Fitting an antibody to a SAUR21-like protein

How can an antibody grip a surface where greasy side chains sit beside a lysine, polar amides and backbone groups? Covering the hydrocarbon is favorable, but any polar group buried with it needs a partner to replace the water it loses. That is the problem on this auxin-responsive SAUR21-like protein from rosids.

The target sequence is MSSKTPKGHLAVYVGEEEEKRYMVPILYLNQPLFLDLLNRAGEEFRYNHPIGCLTIPCSKDAFIDLISQLSEL

The starting antibody Fv is VH: DVQLVESGGGLVQPGGSRKLSCAASGFTFSDSYMHWVRQAPEMGLEWVAYIFPGVDLKYYGDTVKGRFTISRDNPKNTLFLQMTSLRSEDTAMYYCARDNDDDEYSLTGLAYWGQGTSVTVSS VL: NIMLTQSPSSLAVSAGERVTMSCKSTQSLLFIFLNKNILAWYQQKPGQSPKLLIYWASTRHSGVPDRFTGSGSGTDFTLTINSVQPEDLAVYYCHQIGLPQTFGGGTKLEIK

In silico complex, binder last:
């Protein structure tokens, strides 16, 4: 069952081989740690406007660590 | 019509505690980002705290982090601010506020404000 | 983290005049994924709660008169009132929506 995107959230697809879907507050995308991850991903990340989703070909562990750090701010 | 009504203010001794409430009506409270913003007498606005809908995420301004806790009771449509270790610089009008309904990303600022409840920290 | 500096701190003008006030940010407020500057302006009349005027730097909130115009991008933002009315006597605040959020120090507008 595809859950609808909560208000103020963005669907983020993460993975180097198989992608997994995460729902994150869109505010996170402007955080330095998040931008650092995107910068390291370089040209391989994809943002789909106007659907409002983001695809990052990074490890799931790296992404989960990032989200954990941002939730602690 | 959206309404936000703060209560629970008053006079408190330094080092004391106080819990503020904000009664909300006229919207789906559980879907809303909620804020506390304060204003010391004859001073500017200071953002205090922010609570996300649907997840247990909370953020605080640097001056209150560790001393204040924002929380919500969705079945009762009520936002709270638990304040502890109060200092004289916490004396302010405390406003409950909500974002704009027509922004799917919740990045449009605070469209709805209560009238505020006054907290005075004095010995 | 992100500081907002408003100028001037106060000003006085005659009714009908044009007023311009500034908000400058220590970091860009452009949210590139939305191509929007996440900056809001508020009006606070004496004894009242703040009222949202402008969001995304230039979008007028519902019910706000046409004379209020927001502009600017990146780090430099302006609120303009094209023909000031007596009821515009207020303090005006800018606000950035990050983690943490911050307000500017305000610009007090008086009518001569």
């Amino acid at each position: 069952m595809s859950s609808k995107t909560p208000k103020g959230h963005l669907a983020v697809y993460v993975g180097e081989e198989e992608e997994k879907r995460y729902m994150v507050p869109i505010l996170y995308l402007n955080q330095p740690l998040f931008l650092d991850l995107l910068n390291r991903a370089g040209e391989e990340f994809r943002y789909n406007h106007p659907i409002g989703c983001l695809t990052i070909p990074c490890s799931k562990d790296a992404f989960i660590d990032l989200i954990s750090q941002l939730s602690e701010l | 019509d959206v309404q936000l009504v703060e209560s629970g203010g008053g006079l408190v001794q330094p080092g004391g505690s106080r819990k503020l409430s904000c009664a909300a009506s006229g919207f789906t409270f559980s879907d809303s980002y909620m804020h506390w913003v304060r204003q010391a007498p004859e001073m500017g606005l200071e953002w205090v705290a922010y609570i996300f809908p649907g997840v247990d995420l909370k953020y605080y301004g640097d001056t209150v982090k560790g001393r204040f806790t924002i929380s919500r009771d969705n079945p009762k449509n009520t936002l709270f601010l638990q304040m502890t270790s109060l200092r004289s610089e916490d004396t302010a009008m405390y406003y409950c506020a909500r974002d704009n309904d027509d922004d799917e990303y919740s990045l449009t600022g605070l469209a709805y404000w209560g009238q505020g409840t006054s907290v005075t920290v004095s010995s | 983290n992100i500081m907002l500096t408003q100028s001037p701190s106060s000003l006085a003008v005659s009714a009908g005049e044009r007023v311009t006030m500034s908000c400058k940010s220590t970091q860009s407020l452009l949210f590139i994924f939305l191509n929007k500057n996440i900056l809001a302006w508020y009006q606070q009349k004496p004894g009242q709660s703040p009222k949202l005027l402008i969001y995304w730097a230039s979008t007028r909130h519902s019910g706000v008169p046409d004379r209020f115009t927001g502009s600017g991008s990146g780090t430099d933002f302006t609120l303009t009132i094209n023909s000031v009315q007596p009821e515009d006597l207020a303090v005006y605040y800018c606000h950035q929506i990050g983690l943490p959020q911050t307000f500017g120090g305000g610009t007090k507008l008086e009518i001569k």

Every complex here is a computer model, and every binding outcome is a prediction drawn from such models. H: and L: mark the antibody's heavy and light chains, each numbered sequentially, and unprefixed residues belong to the target. Each step makes replacements in the parent, the best design so far.

Following H:E104->D and L:L30->T, how does the binder compare with the parent? It is predicted to bind worse. In CDR-H3, H:E104 makes a backbone-to-backbone hydrogen bond with G8, while L:L30 in CDR-L1 only grazes N30. Aspartate could keep that bond in principle, but the variant has no reliable pose, so the cause stays open.

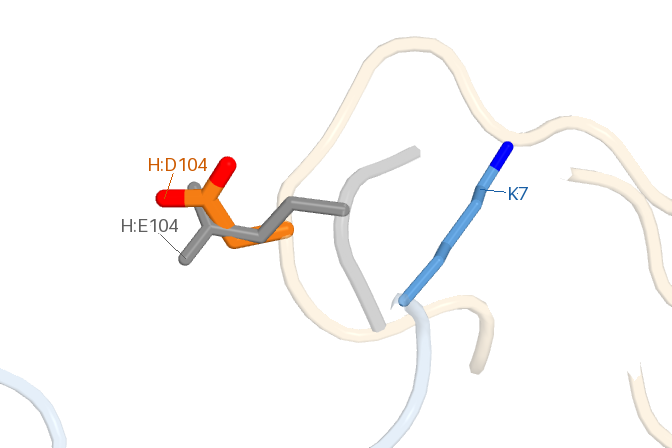
H:E104->D near K7, with the old side chain gray, the new one orange and the target's residues blue. Throughout, dashed lines are the polar contacts of just the one model drawn; the text follows the consensus of the predictions, so the two can differ.

Is binding preserved with L:F31->Y and L:F33->P? No, it is predicted to fall. L:F31 lies against I26, L29 and N30, and L:F33 against L29, L38 and Y47. A hydroxyl may be hard to bury here, and proline removes an aromatic ring and constrains CDR-L1, though no dependable model confirms either explanation.

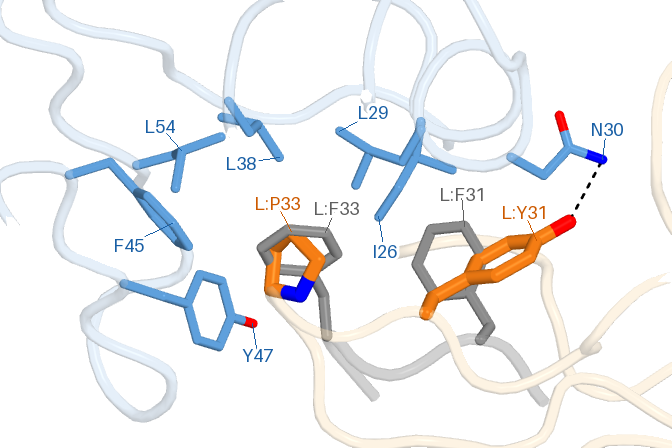
L:F31->Y and L:F33->P with I26, L29, N30, L38 and Y47.

Do H:L57->V, H:D101->E and H:D103->T weaken binding? Yes, the prediction says they do. H:L57 in CDR-H2 rests on S71, whereas H:D103 merely brushes K7 and H:D101 has no stable partner. Valine may fall short of S71, but the pose is uncertain and the replacements cannot be separated.

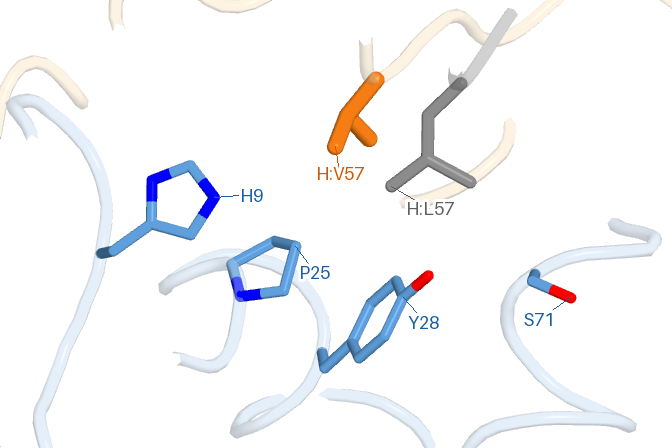
H:L57->V with H9, P25, Y28 and S71.

With H:Y105->N, is binding tightened or loosened? Greatly loosened, by the look of the prediction. This CDR-H3 tyrosine covers I26. The variant cannot be placed with confidence, but a small polar amide is plausibly a poor substitute for a broad ring against hydrocarbon.

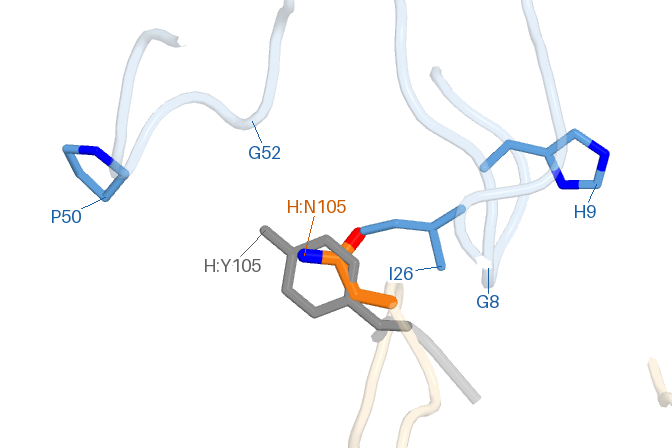
H:Y105->N laid onto the parent's pose, with G8, H9 and I26.

Do H:Y59->F, H:Y105->A and L:I97->V reduce the binder's hold? Yes, the predicted hold is much reduced, with no trustworthy pose. H:Y59 in CDR-H2 hydrogen-bonds to Y28 and the L70 backbone, which phenylalanine's side chain cannot do. Alanine removes the ring over I26, while L:I97 in CDR-L3 only skims L27. Either tyrosine's loss could be responsible.

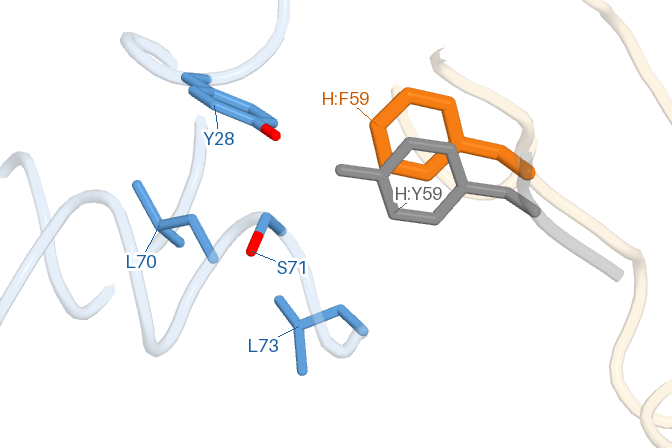
H:Y59->F with Y28, L70, S71 and L73.

Do H:D101->E and L:F33->L improve or worsen binding? Neither; the prediction looks neutral. H:E101 gains a backbone hydrogen bond with K7, while L:L33 keeps L29 but gives up L38 and Y47. Gain and loss may cancel, and the parent stays.

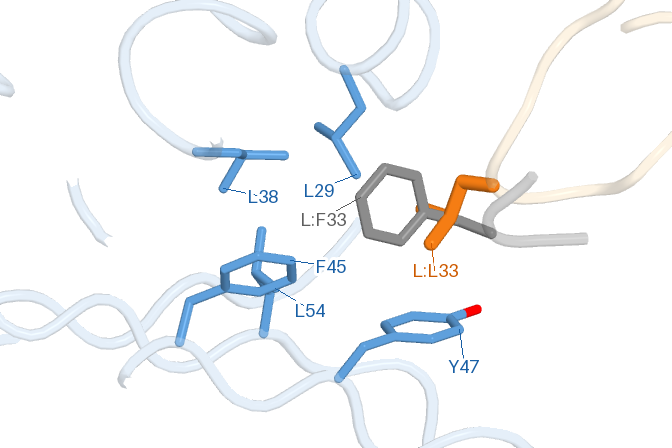
L:F33->L with L29, L38, F45 and Y47.

After L:L34->F and L:L99->E, how does the binder compare? Its predicted binding is far worse. L:L34 has no lasting contact, but L:L99 in CDR-L3 nestles against L27, Y28 and Q31. Burying a carboxylate there would probably be costly, although no convincing pose emerges to test this.

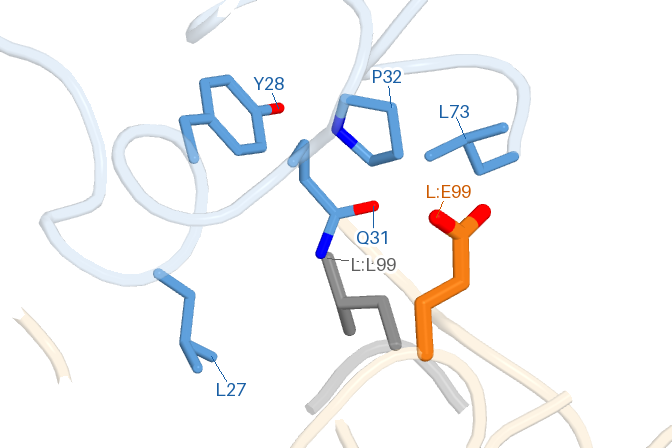
L:L99->E laid onto the parent's pose, with L27, Y28 and Q31.

Does binding survive H:Y105->L and L:I97->M? No, it is predicted to drop sharply, and the pose is unresolved. Leucine keeps a greasy group at the position facing I26, so hydrophobicity alone may not replace the flat ring. Methionine, at the fringe of L27, could share the blame.

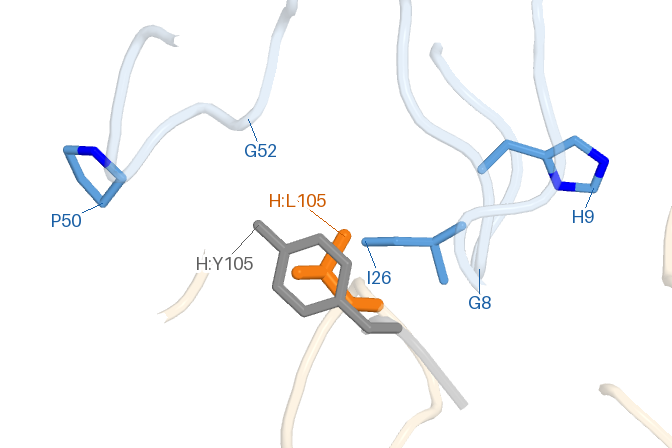
H:Y105->L with G8, H9, I26 and P50.

Do H:Y33->F and L:F33->Y weaken binding? No, they are predicted to strengthen it. In CDR-H1, H:F33 gives up a hydrogen bond to the G8 backbone but packs against both K7 and G8. L:Y33 keeps L29, trades L38 and Y47 for L10, I26 and G52, and hydrogen-bonds to the G52 backbone. Nearby, H:D31 gains a backbone hydrogen bond with K7, while H:Y59 loses its bond to L70. The light-chain hydroxyl may be the better placed, but the credit belongs to the pair, and both carry forward.

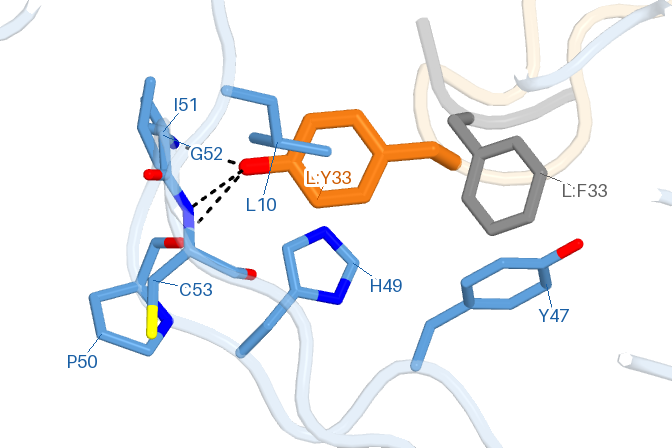
L:F33->Y with L10, Y47, H49 and G52.

Do L:I97->L and L:G98->N tighten or loosen binding? Seemingly neither, in the model. L:L97 loses a faint touch on L27, and L:N98 adds a hydrogen bond to N30, but the bond from L:Y33 to G52 disappears. This may be an even trade, and neither replacement is kept.

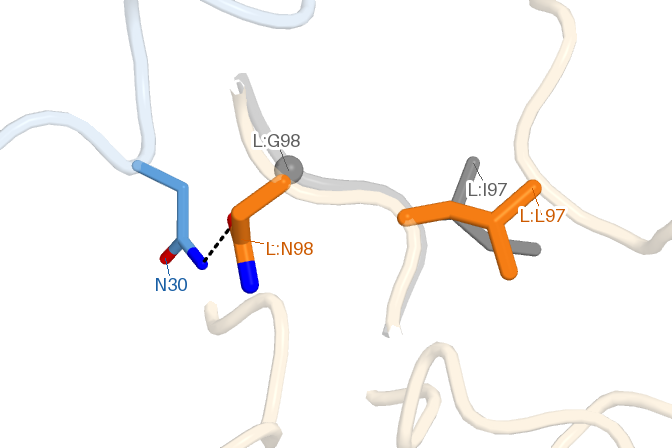
L:I97->L and L:G98->N with N30.

Does L:S28->D reduce the hold? No, the predicted hold is about the same. This CDR-L1 serine hardly reaches N30, and aspartate finds no regular partner, so the charge probably faces water. L:Y33 loses its G52 bond and L:L99 a contact with L73, without evident cost. The parent stands.

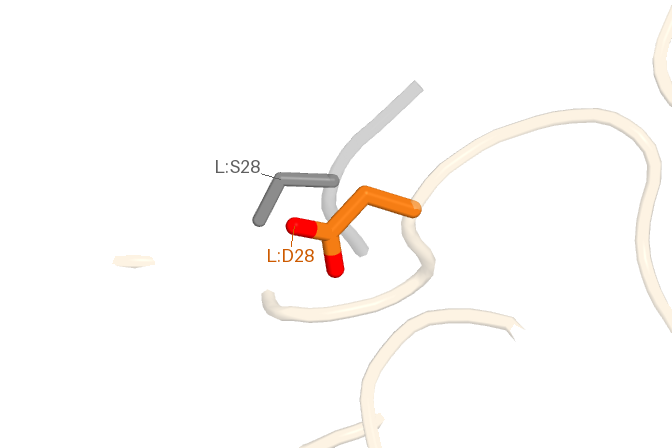
L:S28->D, with no target residue close enough to draw.

Does L:L34->S help or hurt? Neither; it is computed as neutral and is not kept. Neither side chain engages the target consistently, which likely explains the tolerance. Elsewhere, L:L99 exchanges L73 for Y28.

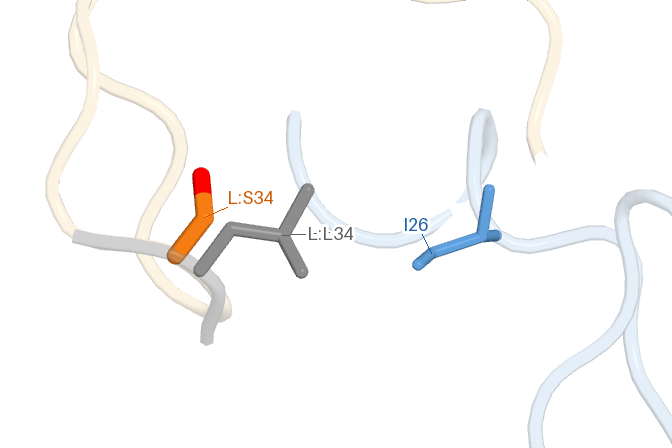
L:L34->S near I26.

Following H:Y105->W and L:Y33->Q, how does the binder fare? It is predicted to bind worse than the parent. Tryptophan keeps I26 but loses tyrosine's contact with G8. Glutamine touches L29 and bonds to its backbone, yet abandons L10, I26 and G52. A new hydrogen bond apparently does not repay the packing lost across the pair.

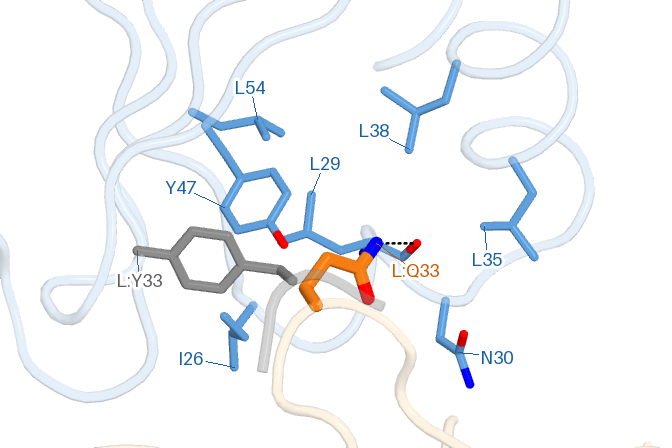
L:Y33->Q with I26, L29, N30 and L38.

Is binding preserved with H:S32->H, L:F31->L and L:G98->N? Preserved and improved, the model predicts. In this parent L:F31 packs only against N30, whereas leucine also reaches I26. L:N98 touches and hydrogen-bonds to N30, H:L107 gains L27, and H:H32, like the serine, stays off the target. Branched leucine may fit I26 better, but its effect is not isolated. All three carry forward.

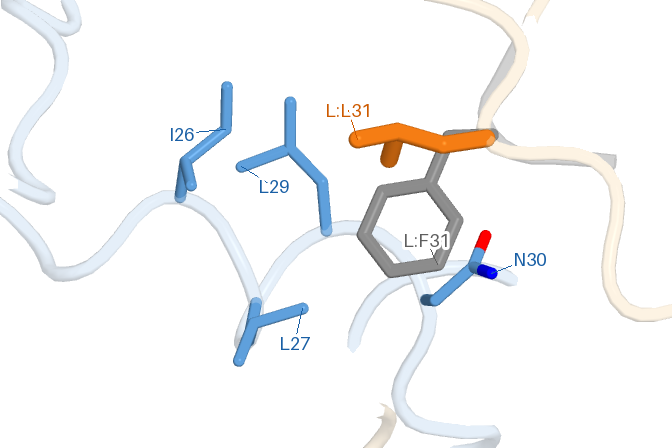
L:F31->L with I26, L27, L29 and N30.

Does L:P100->L weaken binding? No, predicted binding strengthens, and the leucine is kept. Proline makes no steady contact and leucine only grazes L73, hardly enough to explain the gain. Freeing the CDR-L3 backbone may let the whole interface resettle: H:F52 moves from G8 to P25, H:V55 meets H9 and H:L57 regains S71, though L:L99 loses a backbone hydrogen bond with Q31.

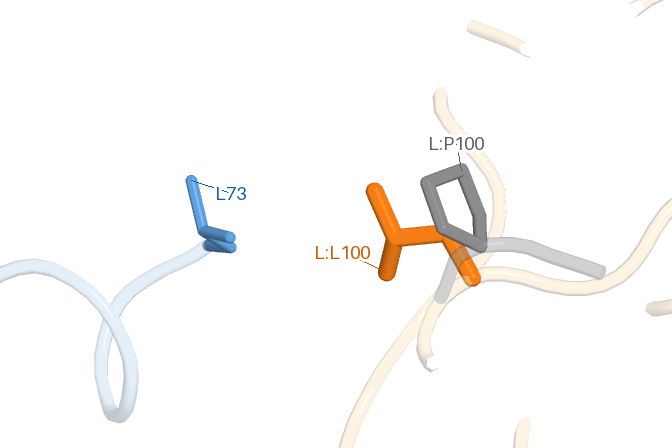
L:P100->L beside L73.

With L:L99->H, is binding tightened or loosened? Much loosened, judging by the model. Histidine leaves Y28 and Q31 for L73, and the contacts CDR-H2 has just gained vanish. A flat, polar ring seems a poor match for the space leucine fills.

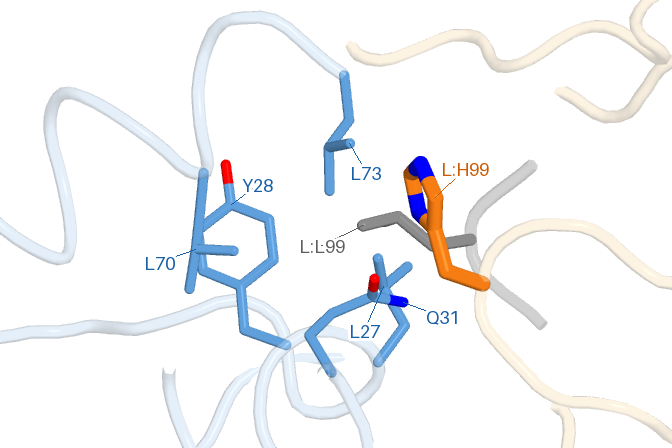
L:L99->H with Y28, Q31 and L73.

Does H:L57->E lessen the hold? Yes, the predicted hold is reduced. Glutamate leaves S71 to hydrogen-bond with H9, while H:V55 loses H9 and H:Y59 loses S71 and its bond to L70. The polar contact seems to come at the neighbors' expense.

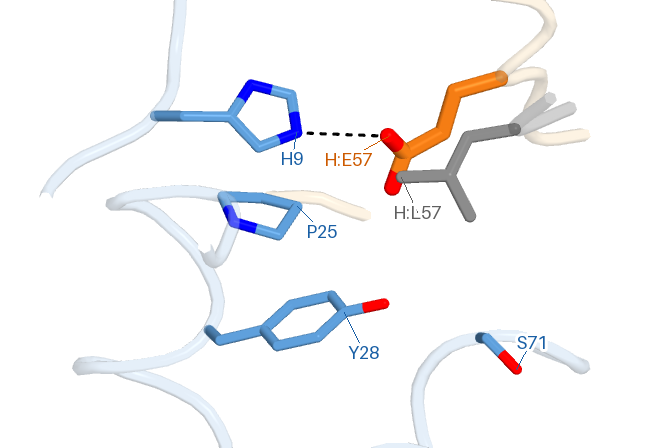
H:L57->E with H9, P25, Y28 and S71.

Do L:L31->Y and L:L99->F improve or worsen binding? They are predicted to worsen it greatly. L:Y31 adds packing on L27 and L29 and hydrogen bonds to the I26 and L27 backbone, and L:F99 adds L27 and L73. However, H:D99 loses its salt bridge to K7, H:F33 leaves K7 and H:Y105 leaves G8. The bulkier rings may lever the heavy chain out of position, a loss that new H:D101 contacts with K7 do not appear to offset.

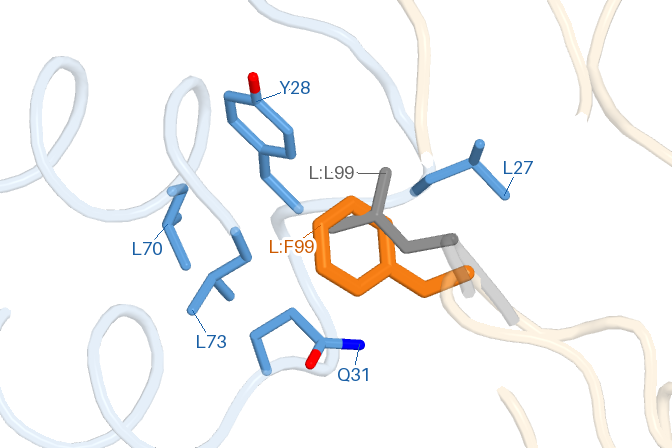
L:L99->F with L27, Y28, Q31 and L73.

The best design therefore carries H:S32->H, H:Y33->F, L:F31->L, L:F33->Y, L:G98->N and L:P100->L. It is predicted to bind far better than the start, with moderate confidence in the modelled interface.

Its sequence is VH: DVQLVESGGGLVQPGGSRKLSCAASGFTFSDHFMHWVRQAPEMGLEWVAYIFPGVDLKYYGDTVKGRFTISRDNPKNTLFLQMTSLRSEDTAMYYCARDNDDDEYSLTGLAYWGQGTSVTVSS VL: NIMLTQSPSSLAVSAGERVTMSCKSTQSLLLIYLNKNILAWYQQKPGQSPKLLIYWASTRHSGVPDRFTGSGSGTDFTLTINSVQPEDLAVYYCHQINLLQTFGGGTKLEIK

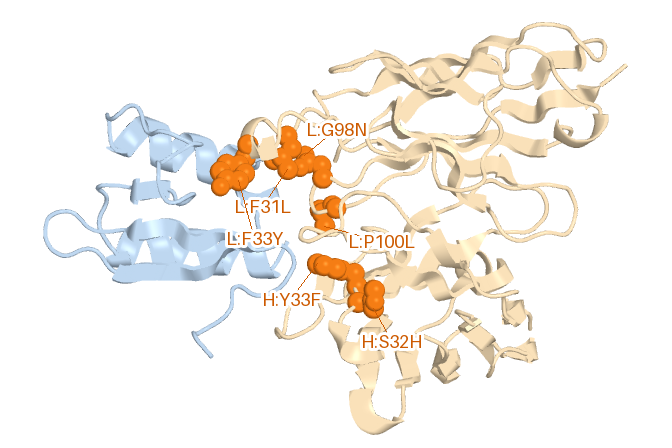
The final complex, with the target pale blue, the binder pale orange and side chains that differ from the start as orange spheres.

What, then, does this target want? Around K7 and G8, the predictions favor an acid at H:D99, a ring at H:F33 and backbone hydrogen bonds from H:D31 and H:E104. From I26 to Q31, they favor tyrosine at H:Y105, compact hydrophobes at L:L31, H:L107 and L:L99, and a ring at L:Y33 whose hydroxyl can reach G52. Toward the target's C-terminus, they favor H:L57 against S71, the hydrogen-bonding H:Y59, and leucine over proline at L:L100.

They disfavor shrinking H:Y105, putting a charge or ring at L:L99, and placing an acid at H:L57, although several of these were tried only alongside other replacements. Above all, they favor shapes that let both chains sit well together over extra contacts in one spot.